Q: The target is bacterial large ribosomal subunit protein uL11: MSGKDTVRMTLELEAGNASVAELGKMLGQVGLNIREVKRAYDEATASQRGDIVPVVVTVEPDRSYRLRYKTPPTAFLIRKALGRKGSDRPGHEAAGELDQRRLREIAQRKLPDLNTSDVEAAMRMIAGTARSMGVTIAPT

The starting design is an antibody Fv, numbered sequentially along each chain: VH: QITLKESGPTLVKPTQTLTLTCTVSGFSLTDYEVNWIRQPPGKALEWLGVIFPIGNKAYNAAFMSRLTITKDNSKNQVVLTMNNMDPVDTATYYCARSGEDEYLGLFDYWGQGTLVTVSS VL: DIQMTQSPSSLSASVGDRVTITCKASQDIDKYLAWYQQKPGKAPKLLIYDASTRQTGVPDRFSGSGYGTDFTFTISSLQPEDIATYFCQQYENWPWTFGQGTKLEIK

Folding the sequences together gives this model.
Amino acid sequence: MSGKDTVRMTLELEAGNASVAELGKMLGQVGLNIREVKRAYDEATASQRGDIVPVVVTVEPDRSYRLRYKTPPTAFLIRKALGRKGSDRPGHEAAGELDQRRLREIAQRKLPDLNTSDVEAAMRMIAGTARSMGVTIAPT
Amino acid sequence: QITLKESGPTLVKPTQTLTLTCTVSGFSLTDYEVNWIRQPPGKALEWLGVIFPIGNKAYNAAFMSRLTITKDNSKNQVVLTMNNMDPVDTATYYCARSGEDEYLGLFDYWGQGTLVTVSS
Amino acid sequence: DIQMTQSPSSLSASVGDRVTITCKASQDIDKYLAWYQQKPGKAPKLLIYDASTRQTGVPDRFSGSGYGTDFTFTISSLQPEDIATYFCQQYENWPWTFGQGTKLEIK
């Protein structure tokens, strides 16, 4: 049994309602109690229902584990702020427009996962992601 | 109609490699997990392993070193390979589907099984 | 590994009798327990899941109860076609494990 190294993986799950099947296919190789992980994840993310909340699962050689919850993916937050998915066909339909207030809200939420504490720098990063998705940023 | 059917040799000699094929119908291997389970004569069933829709696998630690599960989605086939067979591995081998989503590990459809005898 | 211990290992009963089989898990498995019927020479058939929910098409004389570590399977009125081995299986955690079975015979 090759359990001498720490194993780390990131799972993107529905807050408050992690899929047992998704947990099983990702955690099957490391032998964790899938239903126990679901209970812990669902409890920790209950206040964020409606979001995708990634979790970093770190598994030690003795099968002990810990969960670190990340902020939702930037693209997901942008789509949610617009009430839709991004463009189906690049260059052929409008993907929506993100105003400065919503841009700041997304940036503030992402700060824990970014390597900056500067909200303005975070807003520039979020705006870059939005543009790559075909989303325009409203002028100030 | 959901069916699973095991096929392969019924006799192998000690140290040889066993290869069994499970052919499925009525569901897609891109949607459901398929498991291998065996039953030694007069003994409890033993879960061997599973292959997931995306191709990831999980094995019972007791068999992990000599067990491989693979699949071909287009042929509706799941293949069990078990190395270094021993007389204690004589058993009926089943393939079985897990239930949907939260019913992982619940086996709702089984093949009829194939008896594999390991002897000199 | 979670061990599943069934009692009794065998049992004889008459048609019409109430039959009870128990299953004990070595640790808490919540509701994640299934009961299977295996007739001689046949594949196992799922009867009960989530400790007490009957699978579609299973007669209502078959029932299950329990939670945590102690589970019970009941046939309310034994029929001749119920000759089989019955076993429990937990699906709380890897590896999935099975009870050793209870062989049921008709007197």

How does it sit?

A: It covers a mostly helical patch. VH F52, I54, N56, K57 and A58 meet the target's G24, K25, G28 and Q29, while VH D101, E102 and L104 reach target S19, V20 and R35. VL Y32 and Y91 through W94 gather around target N33 to R39, with W94 also reaching target G24 and G28. All structures and outcomes here are computed, with each change's effect inferred from a predicted interface rather than measured.

Q: Does the first step, VH Y103→K, tend to improve or spoil binding?

A: It is predicted to improve it, and becomes the current lead. Tyrosine and lysine both only graze target R35. Nearby, however, VH D101 settles against target S19 and VH E102 gains a salt bridge to target K38, so the benefit may be indirect.

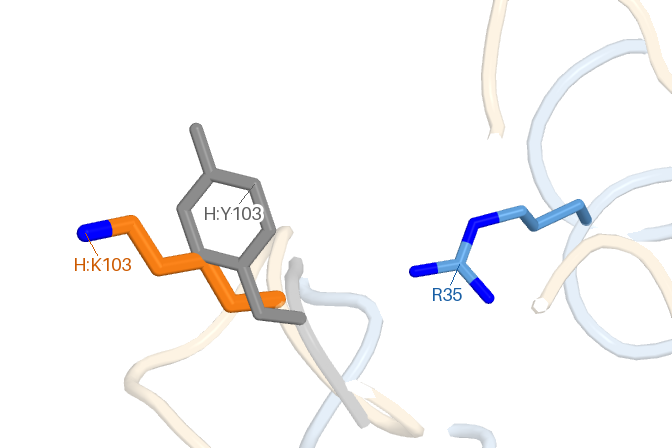
VH Y103→K beside target R35, with the old side chain gray, the new one orange and the target blue. In every panel, a dashed line is a polar contact in that particular model; some don't hold up in repeat predictions, and the text doesn't count them.

Q: Is VH A58→V + VL D30→V better, worse or the same?

A: Better in the prediction, so both carry forward. VH V58 rests on target G28 as alanine does, VL position 30 still only skims target R39, and VL W94 loses contact with target I34. Valine may cover the exposed backbone at glycine more fully, but neither change can be credited alone.

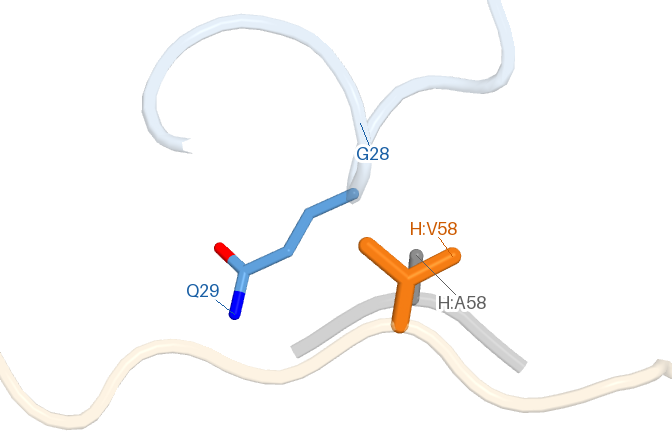
VH A58→V beside target G28 and Q29.

Q: Is VH L104→W + VL E92→Q tolerated without loss of affinity?

A: No, predicted affinity falls sharply. In the current lead, VH L104 lies against target V20 and hydrogen-bonds through its backbone to target R35, while VL E92 bonds to target N33 and forms a salt bridge with target R39. The variant cannot be placed reliably, so crowding by tryptophan and loss of the charge are only possible causes.

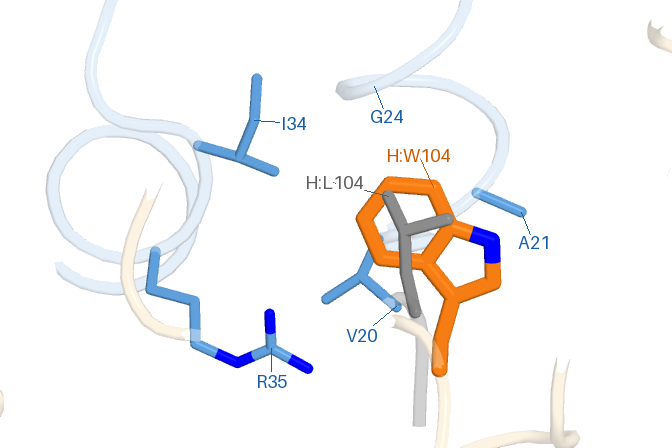
VH L104→W among target V20, A21, G24, I34 and R35.

Q: How would VL E92→Y + VL W94→L alter engagement?

A: It weakens modelled engagement. VL Y92 lies against target N33 and R35 and bonds to R35 through its backbone, but gives up the N33 hydrogen bond and R39 salt bridge. VL L94 still touches target G28 but cannot make tryptophan's hydrogen bond to the target L32 backbone. New links from VH E102 to target R35 and VL N93 to target I34 apparently do not compensate.

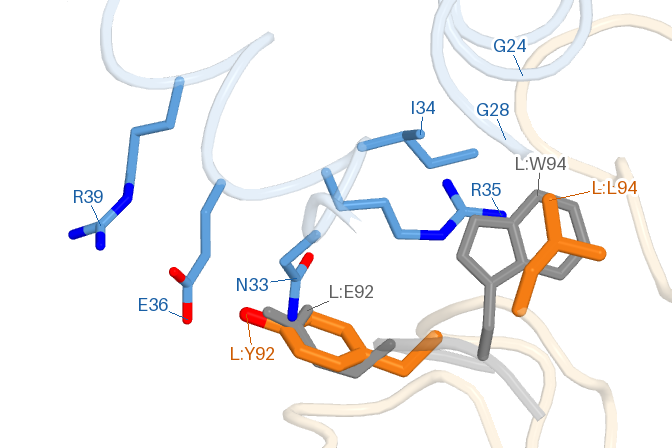
VL E92→Y + VL W94→L near target G28, N33, R35 and R39.

Q: Does VH D101→S + VL N93→D help or spoil binding?

A: It is expected to spoil it badly. VH D101 hydrogen-bonds to target S19 and the backbone of V20 and A21, where a helix begins and a negative charge is well suited. Serine holds no lasting contact. VL D93 trades target N33 for V20 and a salt bridge to R35, while the binder shifts and VH E102 loses its backbone bond to target R35. Either change could be responsible.

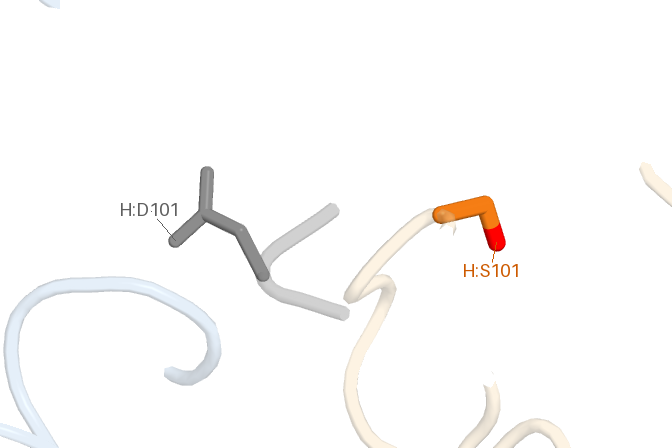
VH D101→S, with the old binder laid onto the new pose and no target residue close enough to draw.

Q: How does VH D101→T + VL E92→L compare with the current lead?

A: Far worse, as computed, with no dependable binding arrangement. Both changes remove a carboxylate, one from target S19 to A21 and the other from target N33 and R39. Losing these polar anchors together is a plausible cause.

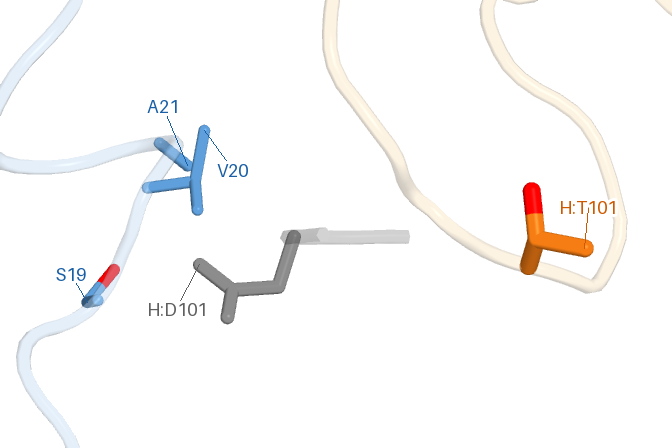
VH D101→T, laid onto the earlier pose, beside target S19, V20 and A21.

Q: Can the binder take VH F52→Y without losing affinity?

A: No, the predicted loss is large. VH F52 lies against target G24 and K25, and adding just a hydroxyl leaves the binder's placement uncertain. The ring may sit too snugly against the helix to accommodate a polar group.

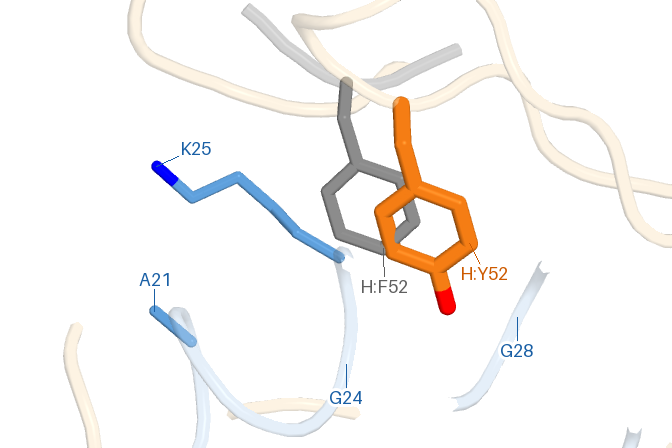
VH F52→Y beside target A21, G24, K25 and G28.

Q: What would VH I54→D + VL W94→I do to engagement?

A: It strengthens predicted engagement, and both join the current lead. VH I54 only brushes target K25 and M26, whereas aspartate rests against K25 and pairs with its positive charge. VL I94 touches target G24, replacing tryptophan's contacts with G28 and L32. VH V58, Y59 and M64 gain contacts with target Q29, though VH N56 loses its bond to the target K25 backbone. The gain could come from either change or both.

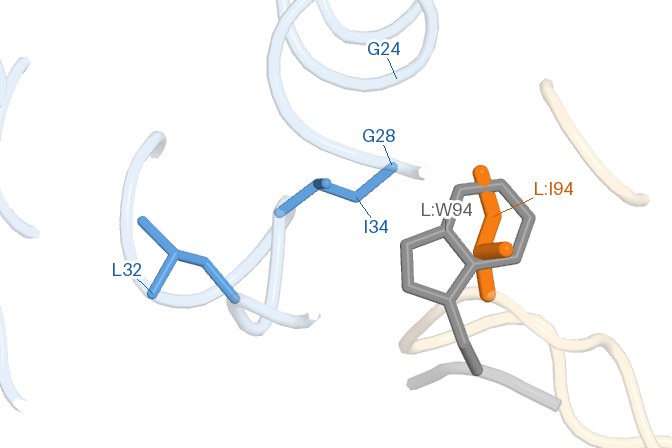
VL W94→I among target G24, G28, L32 and I34.

Q: Does VL Y32→W tend to improve binding or spoil it?

A: Seemingly neither in the prediction, so tyrosine stays. Both rings lie against target R35, suggesting that the smaller aromatic face already serves the arginine well enough.

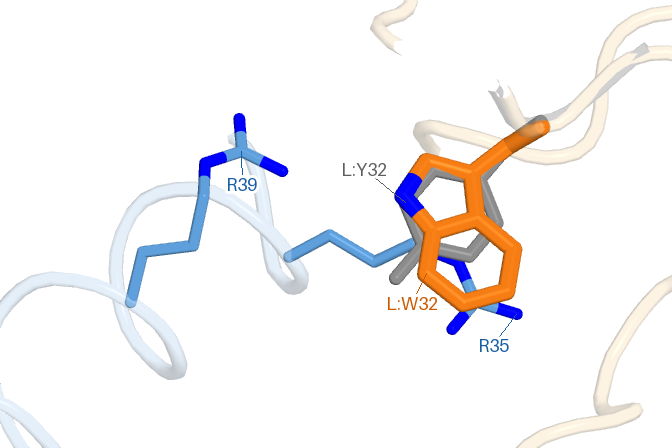
VL Y32→W beside target R35 and R39.

Q: Is VH F52→D + VH Y59→N better, worse or level?

A: It is computed to be far worse, and no trustworthy pose emerges. Aspartate puts a small, charged group where the ring covers target G24 and K25. VH Y59 bonds to target Q29 through its backbone, which asparagine could in principle do too. That makes VH position 52 the likelier cause, though this step does not isolate it.

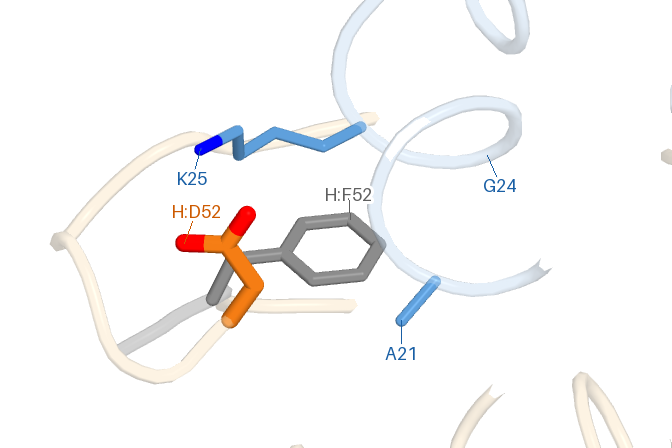
VH F52→D, laid onto the earlier pose, beside target A21, G24 and K25.

Q: Is affinity preserved with VH V58→Y + VH L104→V?

A: No, modelled affinity drops. VH Y58 adds a hydrogen bond to the target G28 backbone, and VH V104 retains leucine's contacts with target V20 and R35. Despite some gains elsewhere, VH F52 slips from target G24 to A21, VH D54 loses its packing against target K25, and VH Y59 loses its bond to target Q29. These disturbances may outweigh the additions.

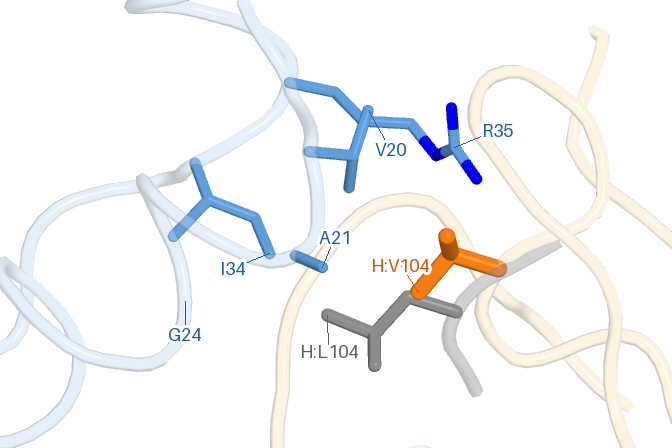
VH L104→V among target V20, A21, G24, I34 and R35.

Q: How would VH D54→G + VL Y32→F affect engagement?

A: Predicted engagement is about unchanged, and the current lead stands. VL F32 still leans on target R35, so the hydroxyl seems unnecessary. VH G54 gives up the salt bridge to target K25, suggesting that this too is dispensable, unless the changes offset each other.

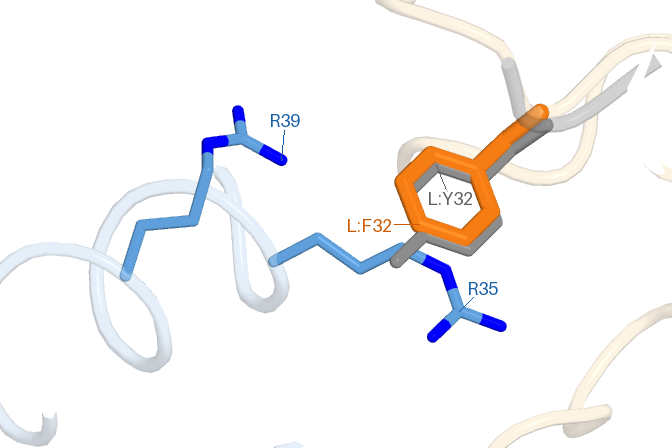
VL Y32→F beside target R35 and R39.

Q: Does VH F52→M + VH D54→G improve or harm binding?

A: It greatly harms predicted binding. VH M52 touches target A21 instead of G24 and K25, and glycine again holds nothing steadily. VH V58 leaves target G28 and Q29, and VH D101 loses its bond to target S19, although new contacts form at target R35. Since the glycine is tolerated in the previous step, the missing ring is the stronger suspect.

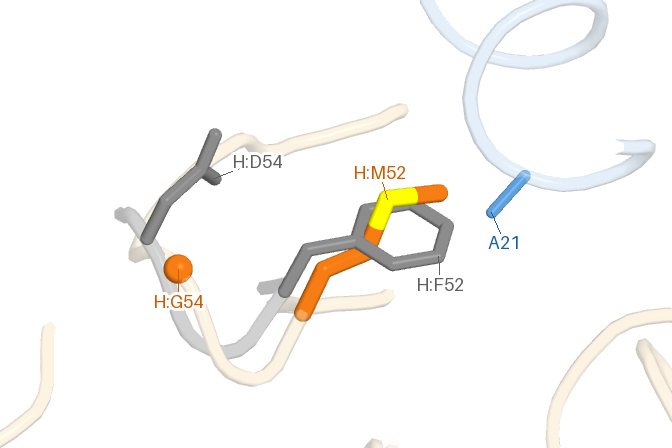
VH F52→M + VH D54→G near target A21, with the old binder laid onto the new pose.

Q: Is VL I94→F better, worse or the same?

A: About the same by prediction, so isoleucine stays. Phenylalanine keeps target G24 and adds G28 and I34. VL E92 gains contact with target R35, while VH N56 loses target K25. The contacts do not clearly explain why the wider reach brings no benefit.

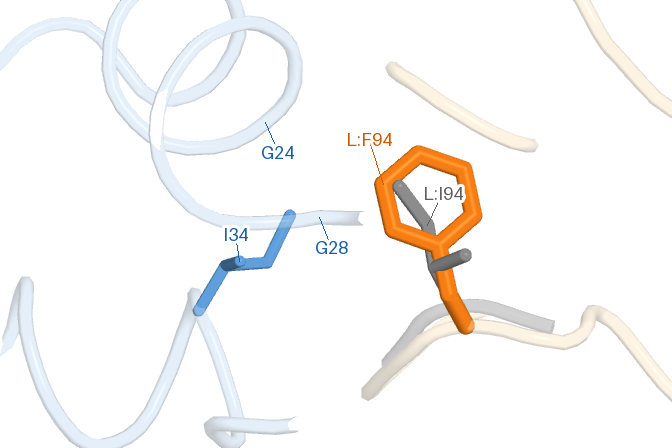
VL I94→F beside target G24, G28 and I34.

Q: Which design is best overall?

A: The one carrying VH I54→D + VH A58→V + VH Y103→K + VL D30→V + VL W94→I. It ranks far above the start, with moderate confidence in its predicted interface.

Its sequences are: VH: QITLKESGPTLVKPTQTLTLTCTVSGFSLTDYEVNWIRQPPGKALEWLGVIFPDGNKVYNAAFMSRLTITKDNSKNQVVLTMNNMDPVDTATYYCARSGEDEKLGLFDYWGQGTLVTVSS VL: DIQMTQSPSSLSASVGDRVTITCKASQDIVKYLAWYQQKPGKAPKLLIYDASTRQTGVPDRFSGSGYGTDFTFTISSLQPEDIATYFCQQYENIPWTFGQGTKLEIK

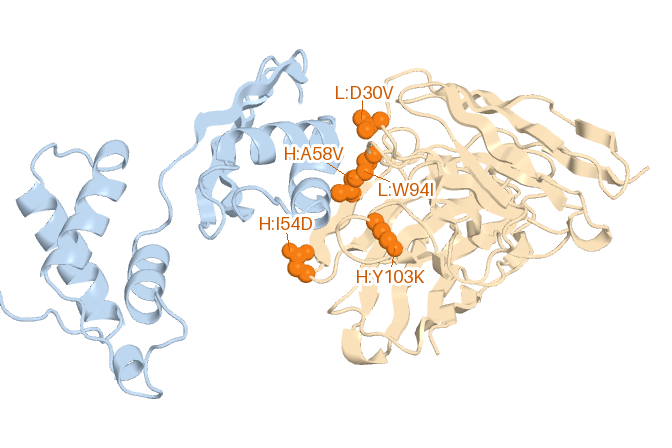
The whole final complex, target pale blue and binder pale orange, with side chains that differ from the start as orange spheres.

Q: What does this target want from a binder?

A: The predictions most clearly favor phenylalanine at VH 52, against target G24 and K25. They also favor aspartate at VH 101 for target S19 to A21, glutamate at VL 92 for target N33 and R39, and leucine at VH 104 for target V20, though that evidence comes from paired changes. Lysine is preferred to tyrosine at VH 103, and valine suits VH 58 over target G28 and Q29.

There is more freedom at VL 32, where each aromatic ring tried serves target R35, and at VL 94, where isoleucine and phenylalanine fare alike. VH D54 complements target K25 but appears optional. The predictions argue against replacing VH F52, removing the charges at VH 101 and VL 92, or accepting extra contacts at the expense of these anchors.